Changes to a minibinder against bacterial purine nucleoside phosphorylase

The target is a bacterial purine nucleoside phosphorylase.

Target sequence: MKILVSSCLLGEDVRYDGLNSSVAFNPKFPFSLKELFMDILCENEIYSFCPEVEGGLGIPRNPAEIVKNEKPFKILDNEQNDVTINFLLGAKKALDTCKNENILVALLKSKSPSCGNKEIYDGTFSNNLVQGQGLTTRLLEENGIKVFNENELKELAKFIKKNKSL

Starting binder sequence: MREELDDDDESSEERREPRARRRMREMLRRIRRHRRSAGGRSGPVFRFFERFLEELLDEDVDEDEAERFLRIFDRFIRRAERERA

All structures and effects on binding described here are computed predictions, not laboratory measurements.

Candidate 1, with V45A and F76Y, is predicted to grip the target less firmly than the starting design, which serves as the reference. In the binder's second helix, Ala45 keeps valine's contact with target Ile46 and adds Leu41. In the third helix, Tyr76 rests on target Cys42 as phenylalanine did. Binder Arg41 loses its salt bridge to target Glu45, but neither change can be blamed alone.

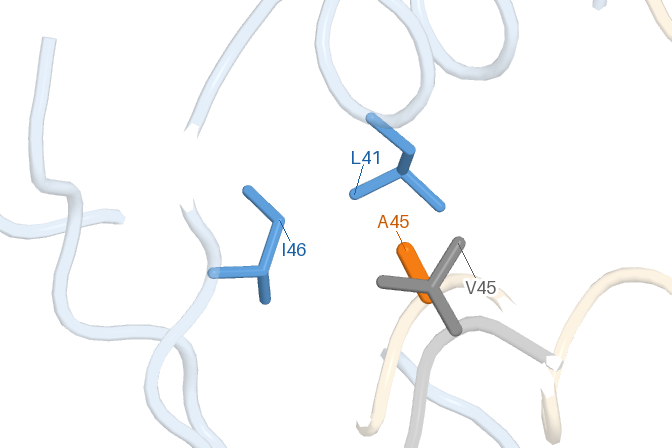
V45A beside target Leu41 and Ile46, with the old side chain in gray, the new in orange and target residues in blue. In every panel, a dashed line is a polar contact in that particular model; the text counts only contacts that most of the models share.

Carrying R41F, candidate 2 is expected to bind like the reference. Arg41, in a binder loop, pairs with target Glu45, whereas phenylalanine only grazes Glu45, Ile46 and Tyr47. That salt bridge appears dispensable, and the reference stays.

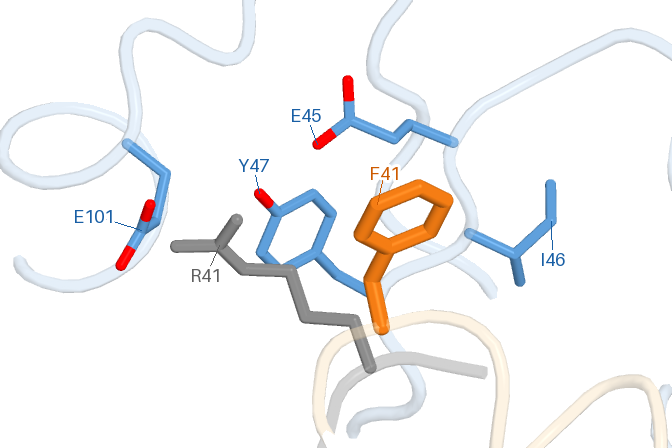
R41F with target Glu45, Ile46, Tyr47 and Glu101.

E65I and I72F, applied to the third helix in candidate 3, yield a far looser binder in the prediction. Position 65 still meets target Phe31, and Phe72 adds Glu35 to isoleucine's contacts with target Met38, Asp39 and Cys42. Binder Arg68 leaves Phe31, and Arg79 loses its salt bridge to target Glu43. The bulky ring may disturb how the helix sits, though the changes are not separated.

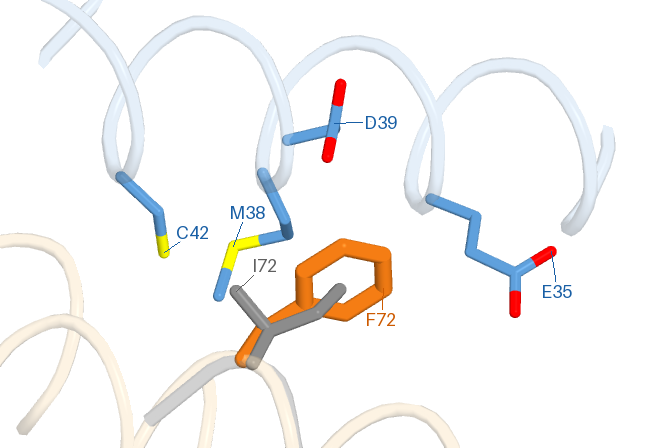
I72F with target Glu35, Met38, Asp39 and Cys42.

F76W gives candidate 4 a weaker modelled grip than the reference. Tryptophan lies against target Cys42 just as phenylalanine does, while binder Phe69 loses target Glu35 and the Arg41 salt bridge opens. The larger ring finds no new partner and may shift its neighbours.

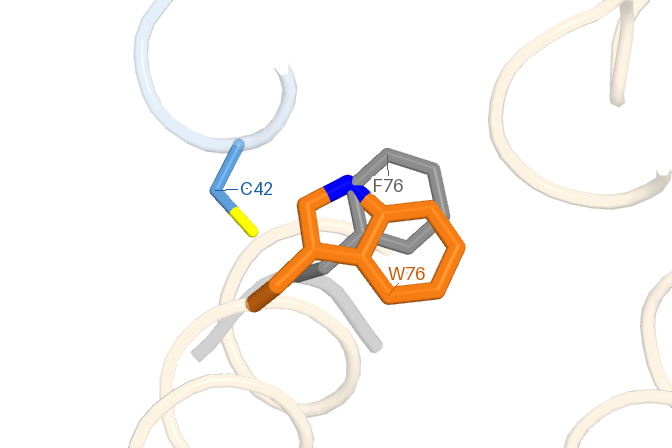
F76W beside target Cys42.

With E65Y and R68H, candidate 5 is predicted to bind worse than the reference. Tyr65 stays on target Phe31. Binder Arg68 lay against Phe31 and formed a salt bridge with target Glu35, which histidine hardly reaches. Losing that charge pair is a plausible cost, although the tyrosine may contribute.

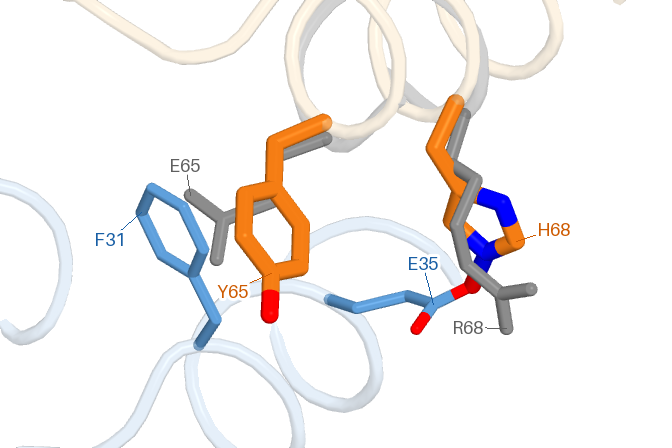
R68H and E65Y with target Phe31 and Glu35.

I72M, in candidate 6, yields a binder computed to be equivalent to the reference. Methionine keeps target Met38 and Asp39 and trades Cys42 for Glu35. The site seems to tolerate a flexible hydrophobic chain, but isoleucine is retained.

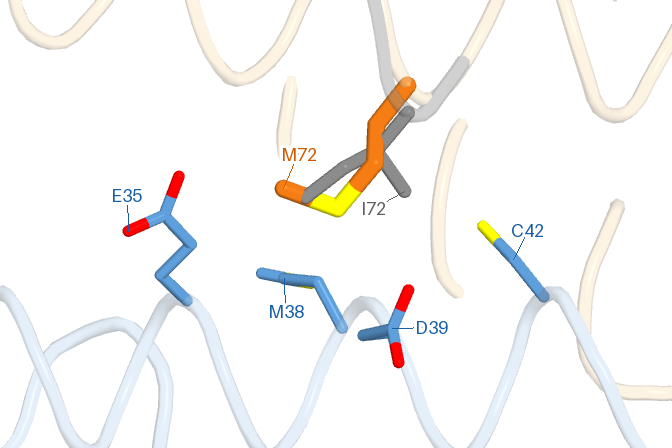
I72M with target Glu35, Met38, Asp39 and Cys42.

R75F leaves candidate 7 with a less firm predicted hold than the reference. From the third helix, Arg75 forms salt bridges with target Asp39 and Glu43 and touches Cys42. Phenylalanine makes no lasting contact, suggesting that this acidic patch needs a positive partner.

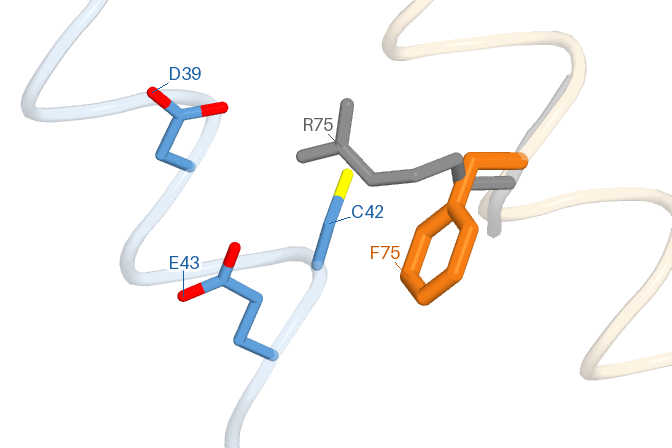
R75F with target Asp39, Cys42 and Glu43.

Carrying R68M and R79M, candidate 8 is expected to bind worse than the reference. Met68 still lies against target Phe31 and Glu35 but cannot form a salt bridge. Further along the third helix, Met79 touches target Cys42, giving up arginine's salt bridge to Glu43 and hydrogen bonds to the backbone of both residues. Hydrophobic contact apparently does not repay these combined polar losses.

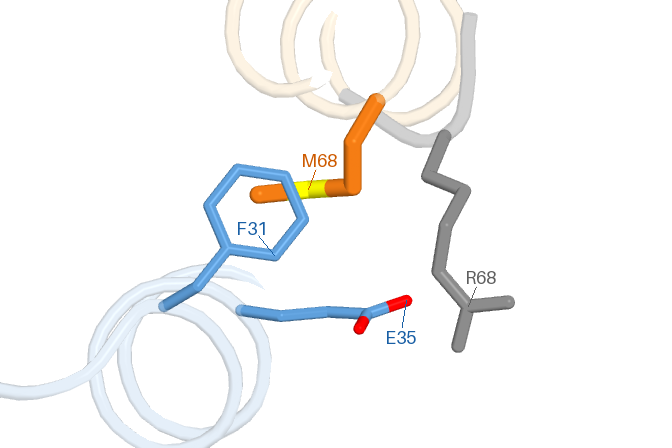
R68M with target Phe31 and Glu35.

F48L, applied to the second helix in candidate 9, yields a tighter predicted binder. Phenylalanine touched target Leu10, Ala24, Phe37, Met38 and Leu41, while leucine settles against Leu10, Phe25 and Phe37. Binder Leu56 now reaches target Phe31, and Arg41 reaches target Ile46. The smaller side chain may let the helix sit better on this hydrophobic patch. This design becomes the reference.

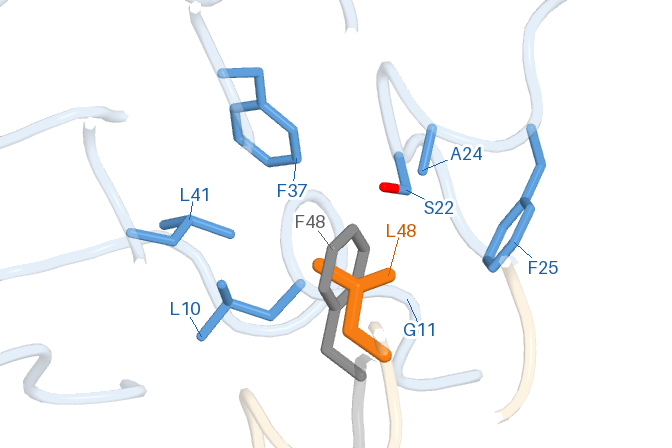
F48L among target residues including Leu10, Ala24, Phe25, Phe37 and Leu41.

V61T gives candidate 10 a modelled grip about as firm as that of the new reference. Neither side chain at this binder loop position steadily touches the target, which probably explains the result. The change is not kept.

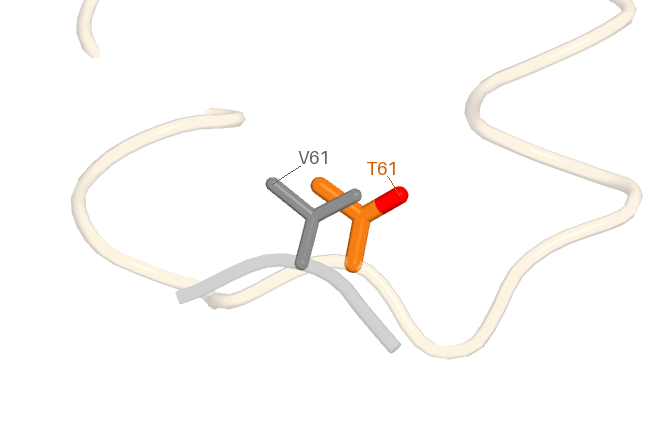
V61T, with no target residue near enough to be drawn.

With F49I and E65L, candidate 11 is predicted to bind better than the reference. In the second helix, Phe49 lay against target Met38 and Leu41, whereas isoleucine only brushes Cys42. Binder Leu48 and Phe73 now reach Met38, and Phe73 also meets Cys42, perhaps using the vacated space. Leu65 keeps the contact with target Phe31, whose ring may suit leucine better than glutamate. Either change could be responsible, and both join F48L in the reference.

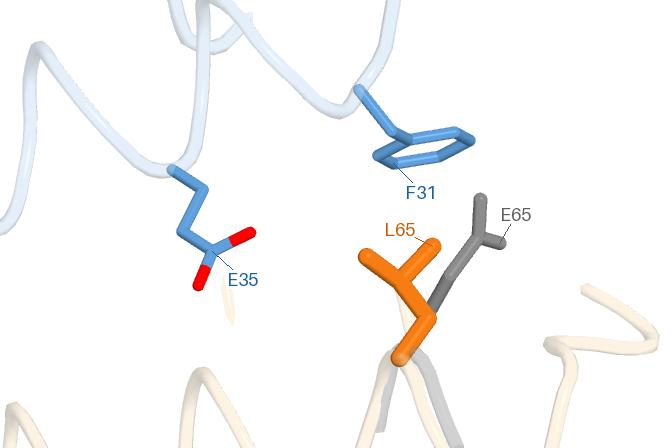
E65L with target Phe31 and Glu35.

R29A and D64N, in candidate 12, yield a binder computed to match the reference. These positions, in the binder's first and third helices, have no stable target contact before or after. Neither change is carried forward.

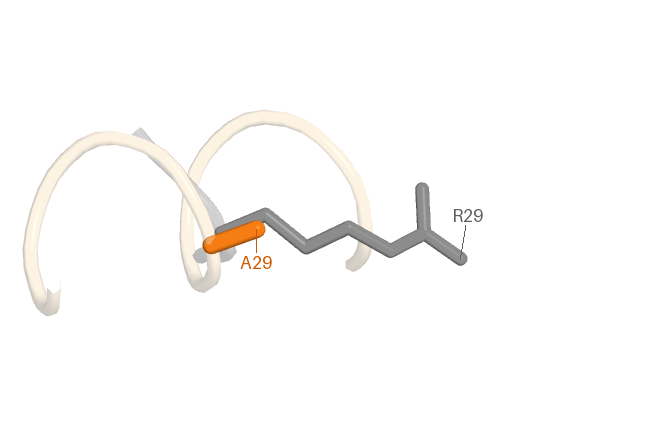
R29A, with no target residue within drawing range.

V45L and R51A produce candidate 13, expected to hold the target as firmly as the reference. Leu45 exchanges target Ile46 for Leu41 and Cys42. In the second helix, Ala51 keeps target Phe25 but loses arginine's hydrogen bond to the Gly11 backbone. Either that bond matters little or the changes offset each other. The reference stands.

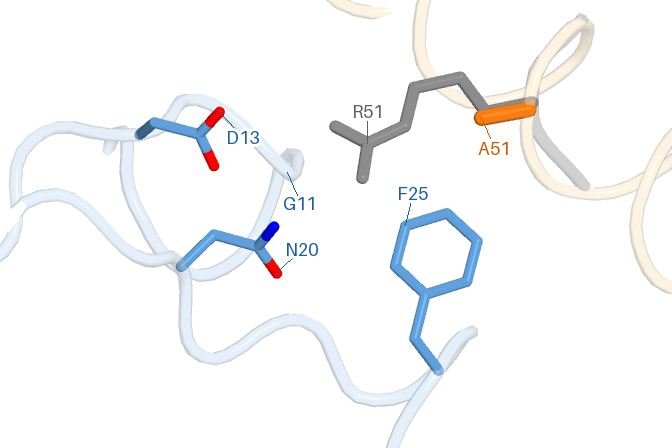
R51A with target Gly11, Asp13, Asn20 and Phe25.

Carrying L48F and R79S, candidate 14 is predicted to bind far worse than the reference. The restored Phe48 spreads over more of the target but loses Phe25. Ser79 gives up arginine's hydrogen bond to target Cys42 and salt bridge to Glu43. Undoing the favorable leucine probably costs something, and the short serine may add to it.

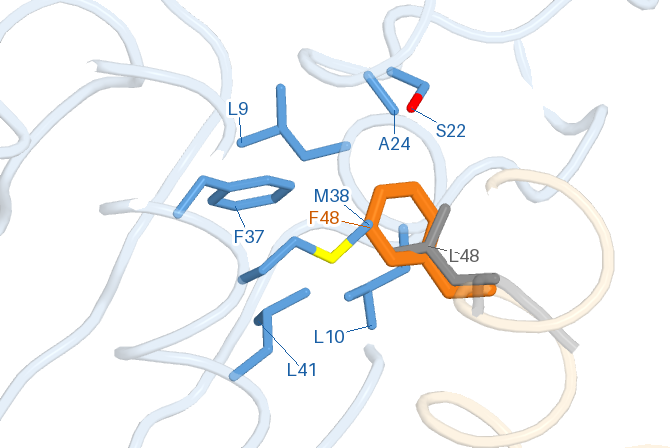
L48F among target residues including Leu10, Ala24, Phe37, Met38 and Leu41.

R79K, applied in candidate 15, leaves modelled binding about level with the reference and is not adopted. Lysine only skims target Cys42 and Glu43, without arginine's hydrogen bond or salt bridge. Those bonds therefore seem unnecessary, at least while a positive charge remains nearby.

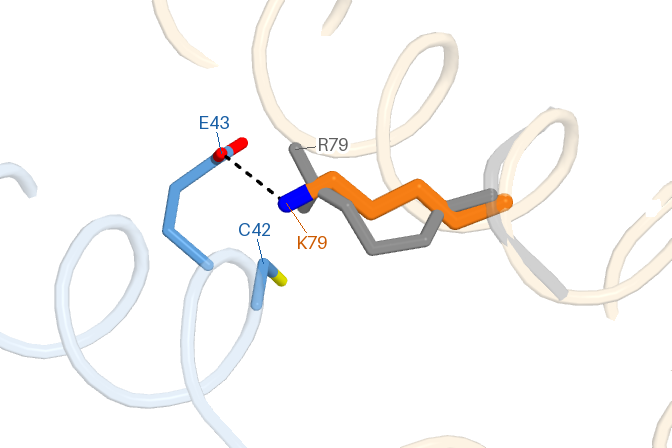
R79K with target Cys42 and Glu43.

R51M and F76L give candidate 16 a much weaker predicted grip than the reference. Met51 trades the backbone hydrogen bond and Phe25 contact for packing against target Gly11, Asn20, Ser22 and Ala24. Leu76 stays on target Cys42, while binder Arg41 loses target Glu45 and Ile46. The contacts do not explain so large a drop or show which change causes it.

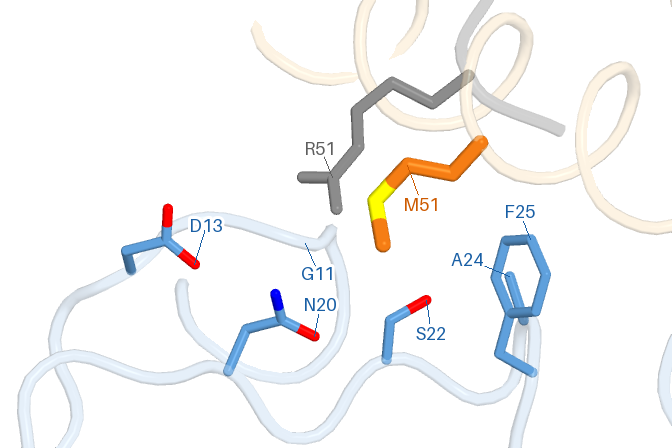
R51M with target Gly11, Asp13, Asn20, Ser22, Ala24 and Phe25.

The best design overall is candidate 11, carrying F48L, F49I and E65L. It is predicted to bind far better than the start, with a confidently modelled interface.

Final binder sequence: MREELDDDDESSEERREPRARRRMREMLRRIRRHRRSAGGRSGPVFRLIERFLEELLDEDVDEDLAERFLRIFDRFIRRAERERA

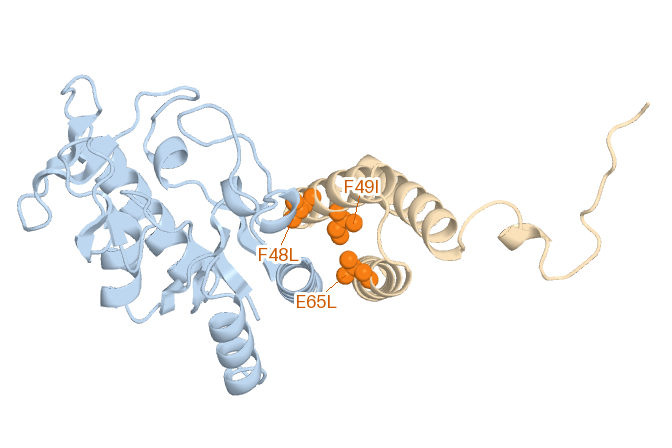
The final complex, with the target in pale blue, the binder in pale orange and side chains that differ from the start as orange spheres.

The predictions favor a binder whose second and third helices cover target Leu10, Phe25, Phe31, Phe37, Met38 and Cys42 with well-fitted hydrophobic side chains. On the binder, that means leucine rather than phenylalanine at 48, Ile49 and Leu65 as a pair, isoleucine or methionine at 72, and phenylalanine at 76. Phe52, Phe69 and Phe73 also line this face, though they are untested.

Beside this patch, the predictions favor positive side chains at binder positions 68, 75 and 79, facing target Glu35, Asp39 and Glu43. The evidence is clearest for Arg75, and lysine serves at 79. They disfavor removing these charges, placing tryptophan at 76 and, less certainly, placing phenylalanine at 72. On this surface, a larger side chain that touches more residues is not necessarily a better fit.